Scientist: The target is a LamG domain-containing protein from Ridgeia piscesae: MFYEWVKVSNVKRVSTGCKHGSCAFFDGLKSSLEIPRFKSAFSAFRAFSVSFWYKRTRETPAFLLTNGQCADDASIEVMGLFHGDIKATLKTTSGTHSGKVRMSPLEWHHMVVTYYGNTMRMYVDKKLVSKGNLKGRLYNSKCSLSLGAKPVNSSPIIGYYRGYIDQLCVYRTKLSAADVSKLYNDPSLVKLP

The starting minibinder is: DDTVELDVVTATLGPDGKITTTRERETIPKSELDRYVLVLDFDSPEILTVLRRPLSGALAAAR

Here is the predicted structure of the unmutated complex.
Amino acid sequence: MFYEWVKVSNVKRVSTGCKHGSCAFFDGLKSSLEIPRFKSAFSAFRAFSVSFWYKRTRETPAFLLTNGQCADDASIEVMGLFHGDIKATLKTTSGTHSGKVRMSPLEWHHMVVTYYGNTMRMYVDKKLVSKGNLKGRLYNSKCSLSLGAKPVNSSPIIGYYRGYIDQLCVYRTKLSAADVSKLYNDPSLVKLP
Amino acid sequence: DDTVELDVVTATLGPDGKITTTRERETIPKSELDRYVLVLDFDSPEILTVLRRPLSGALAAAR
């Protein structure tokens, strides 16, 4: 399925077992979702946040979210690793920082990555799990935002995600700890009819 | 090709403490998309939706 501003490849829309309403199932074989028209979404900001729910159904390394699919570095990259580890990496004009935490598979978890005040913060299930100094402005990657795989102009595509994603939101501002708690406690806040 | 047509959700906190929403189809200049919260809404046929007025006070604080 392809829309002008969203390219959907083998992602199943499901309406049961989600955090709220319908969500996306990625099959771990060929599922990916790409947003190729928002290249400027990351440019020149000193504050940036992303929030989403995920449920991993396979614990092999996979890309939940990345905008590093072309011959450029990612601004943000979220990977599932072995043993339920979930890793978020953020790049600015001055460098990178990564946070990692072990989370149970087969359960819904909420992640927020927020950058402001020269600091990357990573929250999982409303708990701050990583905090690091990271100066500069968010790196302005030339690549599209991709979910469920690292799709490439260069074959092969790697790191197919098997699991679910719900309620992905991209903010061009900070999210405070209070904001994170509100998003976690009320999954309907960002997906209102 | 300087614009995009998207569903725009506006959320309002009502006097009873319940959140109400409106959803309207709008034509938005691509240069202005960075002023919105981008939402992947899998209840929407087009998936991509934007939120004009998020419920938190954190919106647009960064420059």

What is the site like?

Colleague: It offers hydrophobic side chains such as target Trp5, Ile35, Leu168 and Tyr171, alongside charged ones such as target Arg13 and Arg172. Every structure and binding outcome here is computed, and none is measured. Each mutant is compared with the parent sequence, the best design so far.

Scientist: Tell me whether glycine in place of binder Val39, with tyrosine in place of Phe42, leaves predicted binding better or worse.

Colleague: Worse. Glycine may loosen the binder's third strand, but neither design docks convincingly, so contacts cannot explain it.

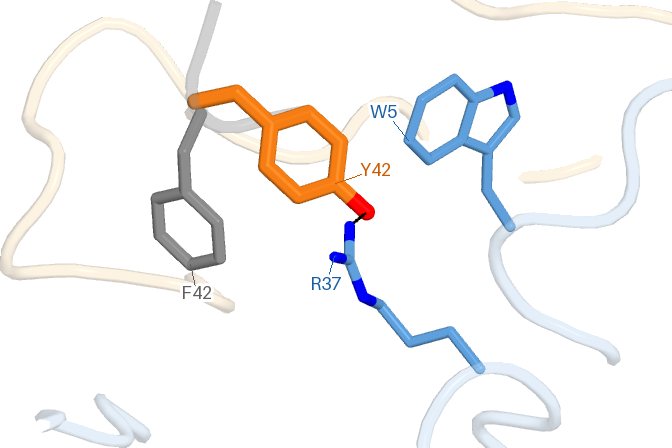
Tyrosine in place of binder Phe42, overlaid near target Trp5 and Arg37, with the old side chain gray, the new orange and target residues blue. These views use one predicted model apiece and draw its polar contacts as dashes; the discussion ignores those that don't recur across predictions.

Scientist: Where does the mutant with leucine in place of Phe42 and arginine in place of Glu46 land?

Colleague: Below the parent sequence in the predictions. A binder loop loses a ring and reverses a charge, but its placement stays uncertain.

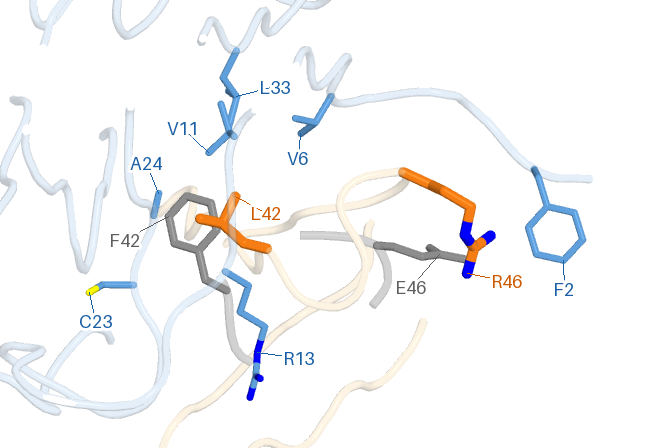
Leucine and arginine in place of binder Phe42 and Glu46, with target Val11, Arg13 and Cys23.

Scientist: What do alanine in place of Leu6, leucine in place of Phe42 and aspartate in place of Pro45 do to the complex?

Colleague: They are predicted to weaken it. Again there is no dependable arrangement to interpret.

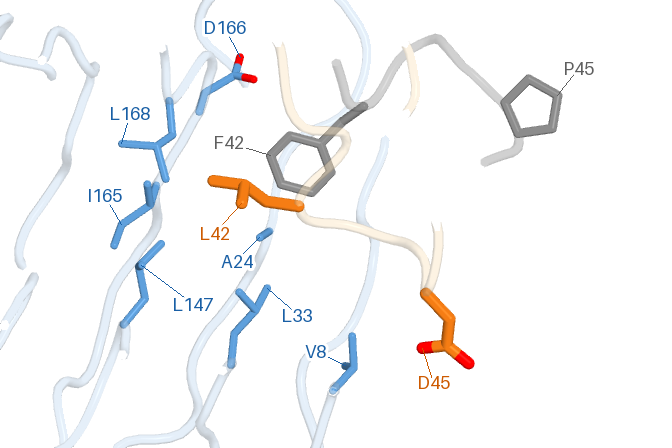
Leucine and aspartate in place of binder Phe42 and Pro45, overlaid near target Ala24, Asp166 and Leu168.

Scientist: Is the mutant with arginine in place of both Asp34 and Glu46 going to bind worse?

Colleague: No, about equally, as modelled, so the parent sequence stays. Binder Arg34 only grazes target Arg172 and Thr173, and binder Arg46 finds no lasting partner.

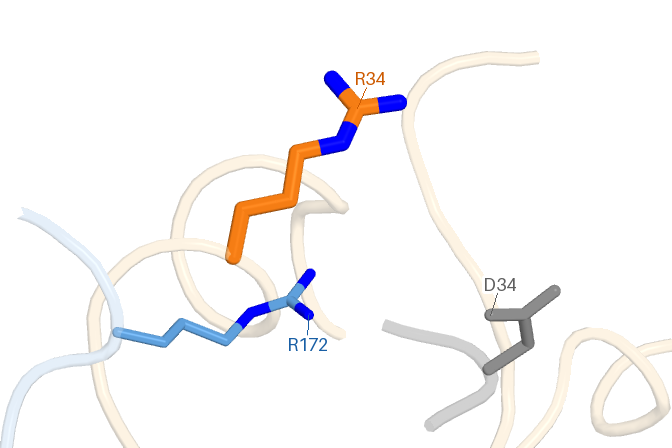
Arginine in place of binder Asp34, overlaid near target Arg172.

Scientist: Are isoleucine in place of Val4 and glutamate in place of Asp43 better or worse for predicted binding?

Colleague: Better, and both carry forward. Binder Glu43 hydrogen-bonds to the backbone of target Ser22, perhaps thanks to its longer reach. Binder Ile4 makes no consistent contact, though neither substitution can be credited alone.

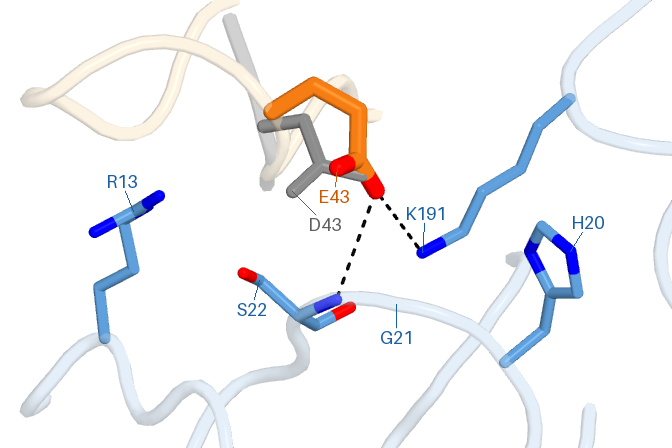
Glutamate in place of binder Asp43, with target Ser22 and Lys191.

Scientist: Where do lysine in place of Leu40 and asparagine in place of Ser44 put the binder?

Colleague: Far below the parent sequence, with no reliable predicted placement. Binder Leu40 rests against target Val6, Leu33, Ile35 and Leu168 and pairs backbones with the last, while the binder's Ser44 backbone bonds to target Arg13. Burying lysine's charge in that greasy patch is probably costly.

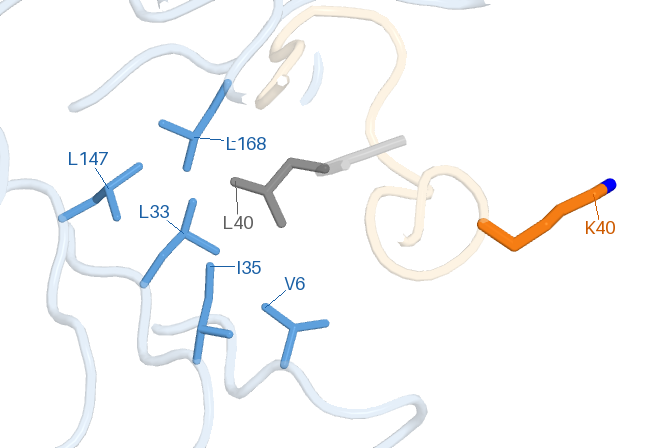
Lysine in place of binder Leu40, overlaid near target Leu33, Ile35 and Leu168.

Scientist: What do glutamate in place of Pro45 and aspartate in place of Arg63 do to predicted strength?

Colleague: They weaken it greatly, and the docking becomes uncertain. Binder Pro45 brushes target Arg13 in the parent sequence, while binder Arg63 lies against target Leu189 and Pro193 and bonds through its backbone to target Lys182. Losing proline's rigidity or arginine's long side chain could matter.

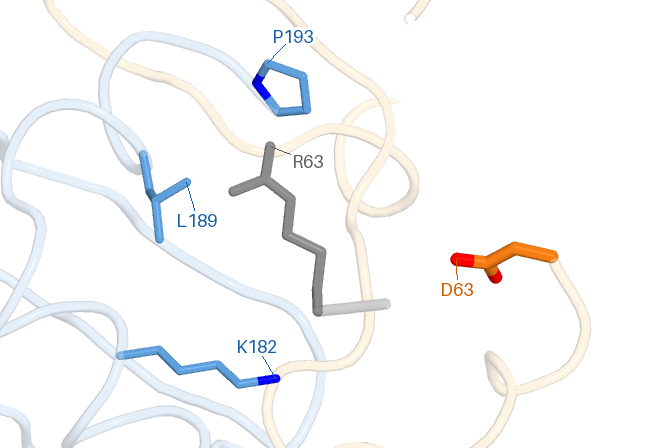
Aspartate in place of binder Arg63, overlaid near target Lys182, Leu189 and Pro193.

Scientist: Will arginine in place of Asp34 and valine in place of Thr49 make binding worse?

Colleague: No, it is predicted to improve, and both are kept. Binder Thr49 only skims the target, whereas valine, similarly shaped but nonpolar, settles against target Trp5, Val6 and Ile35. Binder position 34 touches target Arg172 either way. The whole binder also shifts, so valine's packing is only one plausible cause.

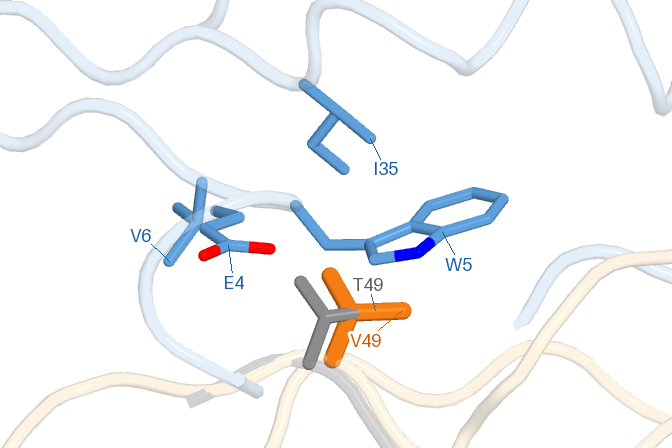
Valine in place of binder Thr49, with target Trp5, Val6 and Ile35.

Scientist: Tell me whether alanine in place of Leu6 and serine in place of Leu48 help or hurt.

Colleague: They help predicted binding and join the parent sequence. Binder Ala6 still meets target Trp5, while binder Ser48 gives up target Tyr3 and just grazes Val6. Smaller side chains may let neighbours settle: binder Ile4 gains target Arg37, binder Leu38 gains target Ile35, and the binder's Glu5 backbone bonds to target Trp5.

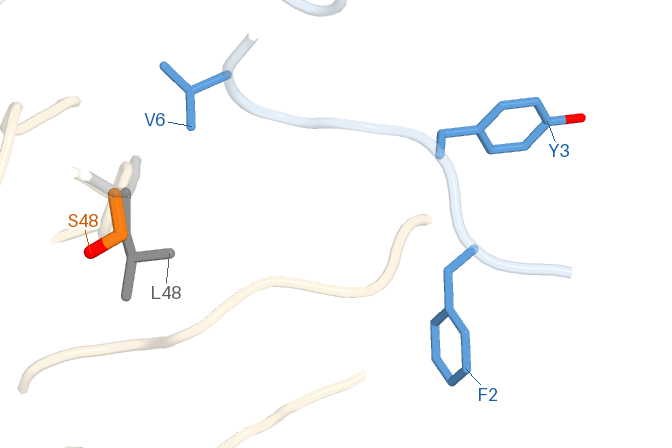
Serine in place of binder Leu48, with target Phe2, Tyr3 and Val6.

Scientist: Where does the mutant with phenylalanine in place of Leu38, threonine in place of Leu40 and leucine in place of Ser44 land?

Colleague: Far below, without a convincing predicted fit. The original leucines pair their backbones with target Val170 and Leu168 and cover target Ile35 and Leu33, and the binder's Ser44 backbone bonds to target Arg13. A bulky ring and a small polar residue may together spoil that strand pairing.

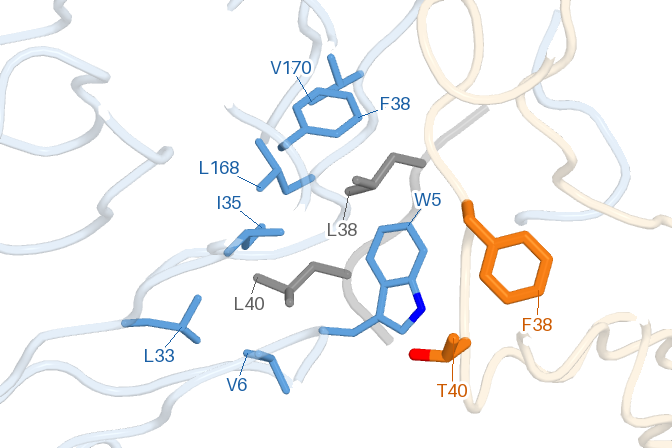
Phenylalanine and threonine in place of binder Leu38 and Leu40, overlaid near target Ile35, Leu168 and Val170.

Scientist: What do aspartate in place of Ile4 and isoleucine in place of Val39 do to the complex?

Colleague: They weaken it sharply in the prediction, leaving its geometry unsettled. Binder Ile4 leans on target Trp5 and Arg37, and binder Val39 on target Cys169 and Leu189. Aspartate may forfeit nonpolar contact, or isoleucine may crowd the strand.

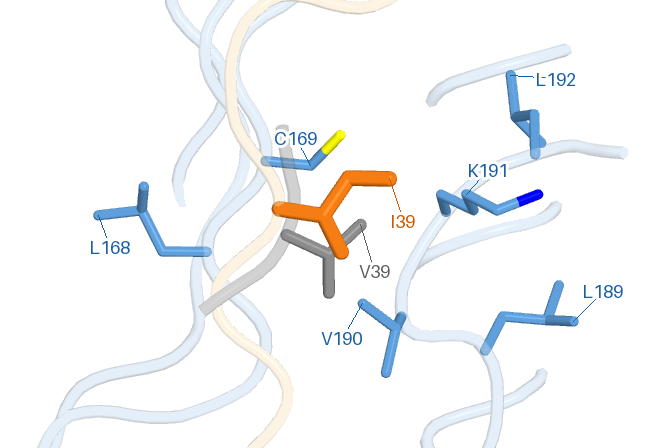
Isoleucine in place of binder Val39, with target Cys169 and Leu189.

Scientist: Is the mutant with isoleucine in place of binder Leu33 and arginine in place of Glu43 going to bind worse?

Colleague: Yes, that is the prediction. Binder Ile33 reaches target Trp5, but binder Arg43 trades the bond to target Ser22 for one to target Pro193. Binder Pro45 and Ile47 also lose target Arg13, suggesting a dislodged loop.

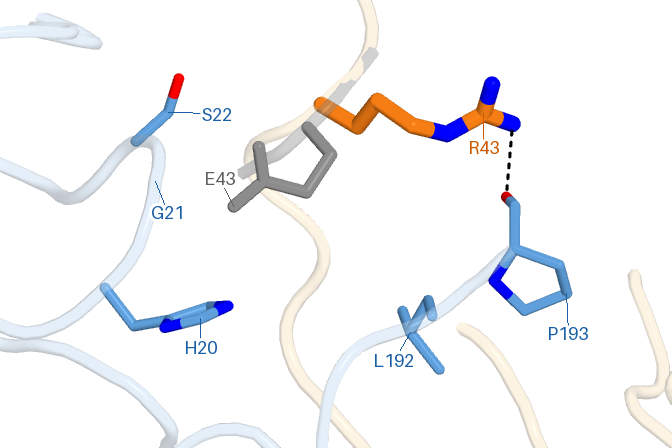
Arginine in place of binder Glu43, with target Ser22 and Pro193.

Scientist: Do methionine in place of Val37 and tyrosine in place of Pro45 leave binding better or worse?

Colleague: Far worse, as computed. Binder Met37 keeps target Tyr171 and adds Cys169, but binder Tyr45 lacks proline's backbone bond to target Arg13. Proline may hold the loop in a suitable shape, though methionine could share the blame.

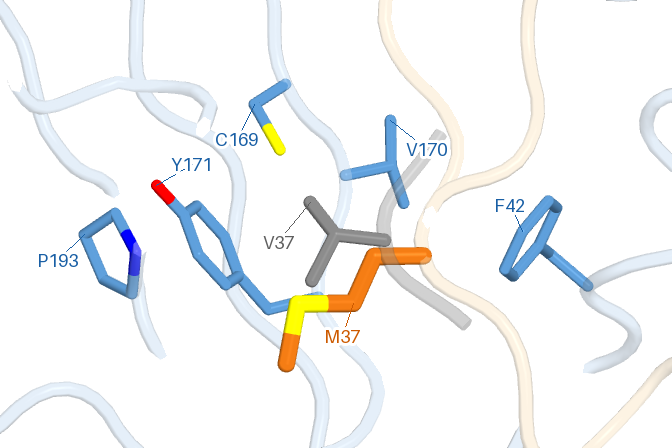
Methionine in place of binder Val37, with target Cys169 and Tyr171.

Scientist: Where do tryptophan in place of Ile4 and glutamine in place of Arg34 leave the design?

Colleague: On par in the predictions, so neither is kept. Binder Trp4 retains target Trp5 and Arg37 and adds Ser40 and Ala41. Binder Gln34 retains target Arg172 but loses Phe45. The changes may offset each other, or both may matter little.

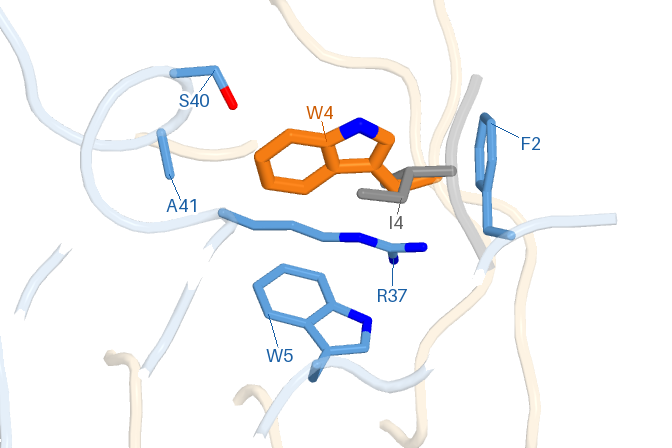
Tryptophan in place of binder Ile4, with target Trp5, Arg37, Ser40 and Ala41.

Scientist: What do tryptophan in place of Leu38 and tyrosine in place of Glu43 do to expected affinity?

Colleague: They lower it. Binder Trp38 keeps its backbone pairing and spreads over target Trp5, Arg37 and Phe38. However, binder Tyr43 bonds to target His20 instead of Ser22, and binder Phe42 loses its backbone bond to target Arg13. Broader packing apparently does not make up for a disturbed loop.

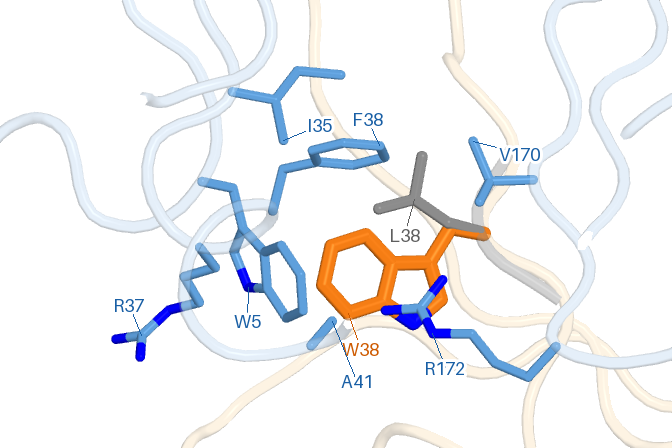
Tryptophan in place of binder Leu38, with target Trp5, Ile35 and Phe38.

Scientist: Will glutamate in place of both Leu13 and Ala58, with leucine in place of Phe42, make binding worse?

Colleague: No, better by prediction, and this becomes the parent sequence. Unlike alanine, binder Glu58 hydrogen-bonds to target Tyr171 and lies against Val190. Binder Leu42 still covers target Ser22, Cys23 and Ala24, and binder Glu13 has no regular partner. The new bond plausibly helps, but its effect is not isolated.

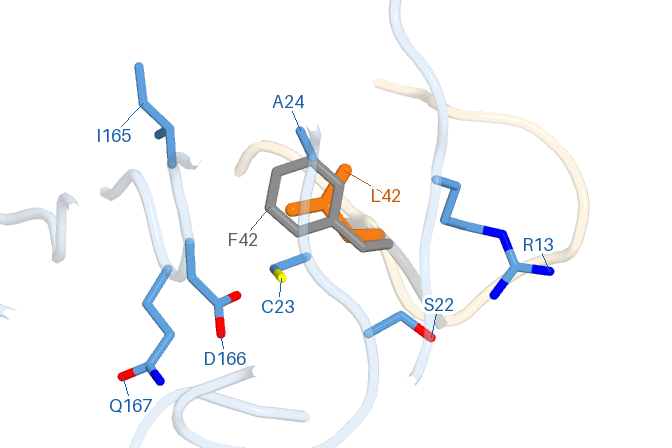
Leucine in place of binder Phe42, with target Ser22, Cys23 and Ala24.

Scientist: Tell me whether tryptophan in place of Glu5, asparagine in place of Lys30 and isoleucine in place of Leu42 improve or worsen binding.

Colleague: They worsen predicted binding. The new tryptophan touches target Met1 but loses the backbone bond to target Trp5, and binder Ile4 leaves target Arg37. That may outweigh binder Asn30 bonding to target Arg172 and binder Ile42 reaching target Arg13.

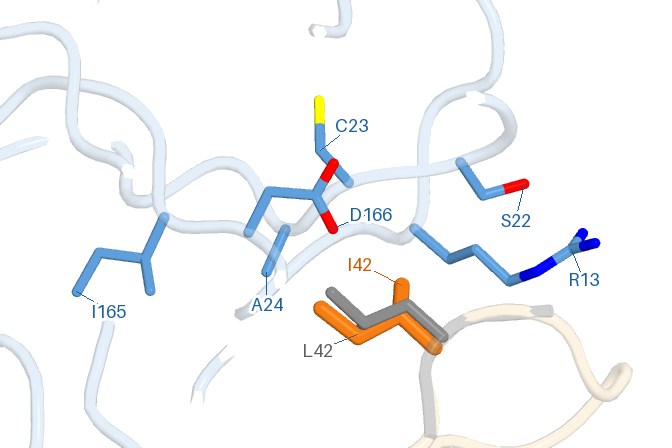
Isoleucine in place of binder Leu42, with target Arg13, Ser22 and Cys23.

Scientist: Where does the mutant with asparagine in place of Ala6 and histidine in place of Leu59 land?

Colleague: Below the parent sequence, as modelled. Binder Asn6 bonds to the backbone of target Glu4 instead of resting on Trp5, and binder His59 loses leucine's contact with target Tyr171. The binder shifts, and its Ile4 and Glu5 also leave target Trp5. Polar replacements seem to suit these aromatic surfaces less well.

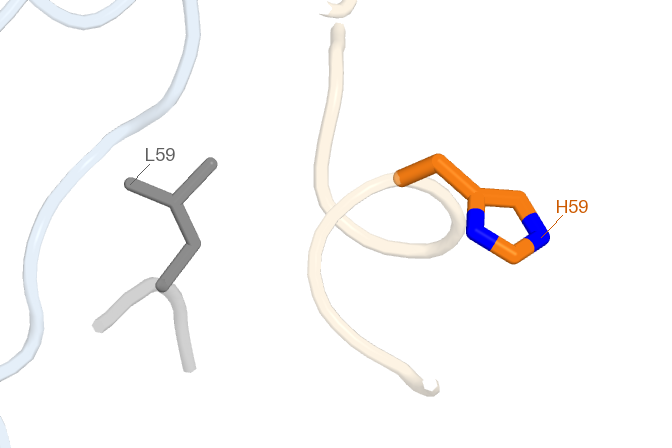
Histidine in place of binder Leu59, overlaid, with no target residue near enough to draw.

Scientist: Which design is best overall?

Colleague: The one carrying Ile4, Ala6, Glu13, Arg34, Leu42, Glu43, Ser48, Val49 and Glu58. It has a confidently modelled interface and is predicted to bind far better than the start: DDTIEADVVTATEGPDGKITTTRERETIPKSELRRYVLVLDLESPEISVVLRRPLSGELAAAR

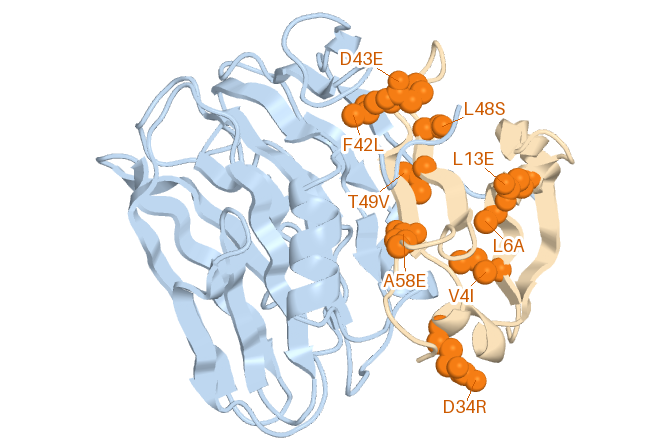
The final complex, with the target pale blue, the binder pale orange and side chains that differ from the start as orange spheres.

Scientist: So what does this target want from a binder?

Colleague: The predictions favor a strand paired with target Leu168 and Val170, with leucines at binder positions 38 and 40 and valines at 37 and 39. Nonpolar binder residues Ile4, Ala6 and Val49 gather around target Trp5. In the binder's loop, Leu42 covers target Cys23, Glu43 bonds to target Ser22 and forms a salt bridge with target Lys191, and the Ser44 and Pro45 backbones hold target Arg13. Binder Glu58 and Leu59 give target Tyr171 a hydrogen bond and nonpolar cover.

Because the substitutions come in groups, the warnings are inferences. The predictions disfavor polar residues at binder position 40, aromatics at 38, aspartate at 4, and replacing Glu43 or Pro45. They favor preserving the hydrogen bonds to target Trp5, Arg13 and Ser22 over adding bulk for extra contact.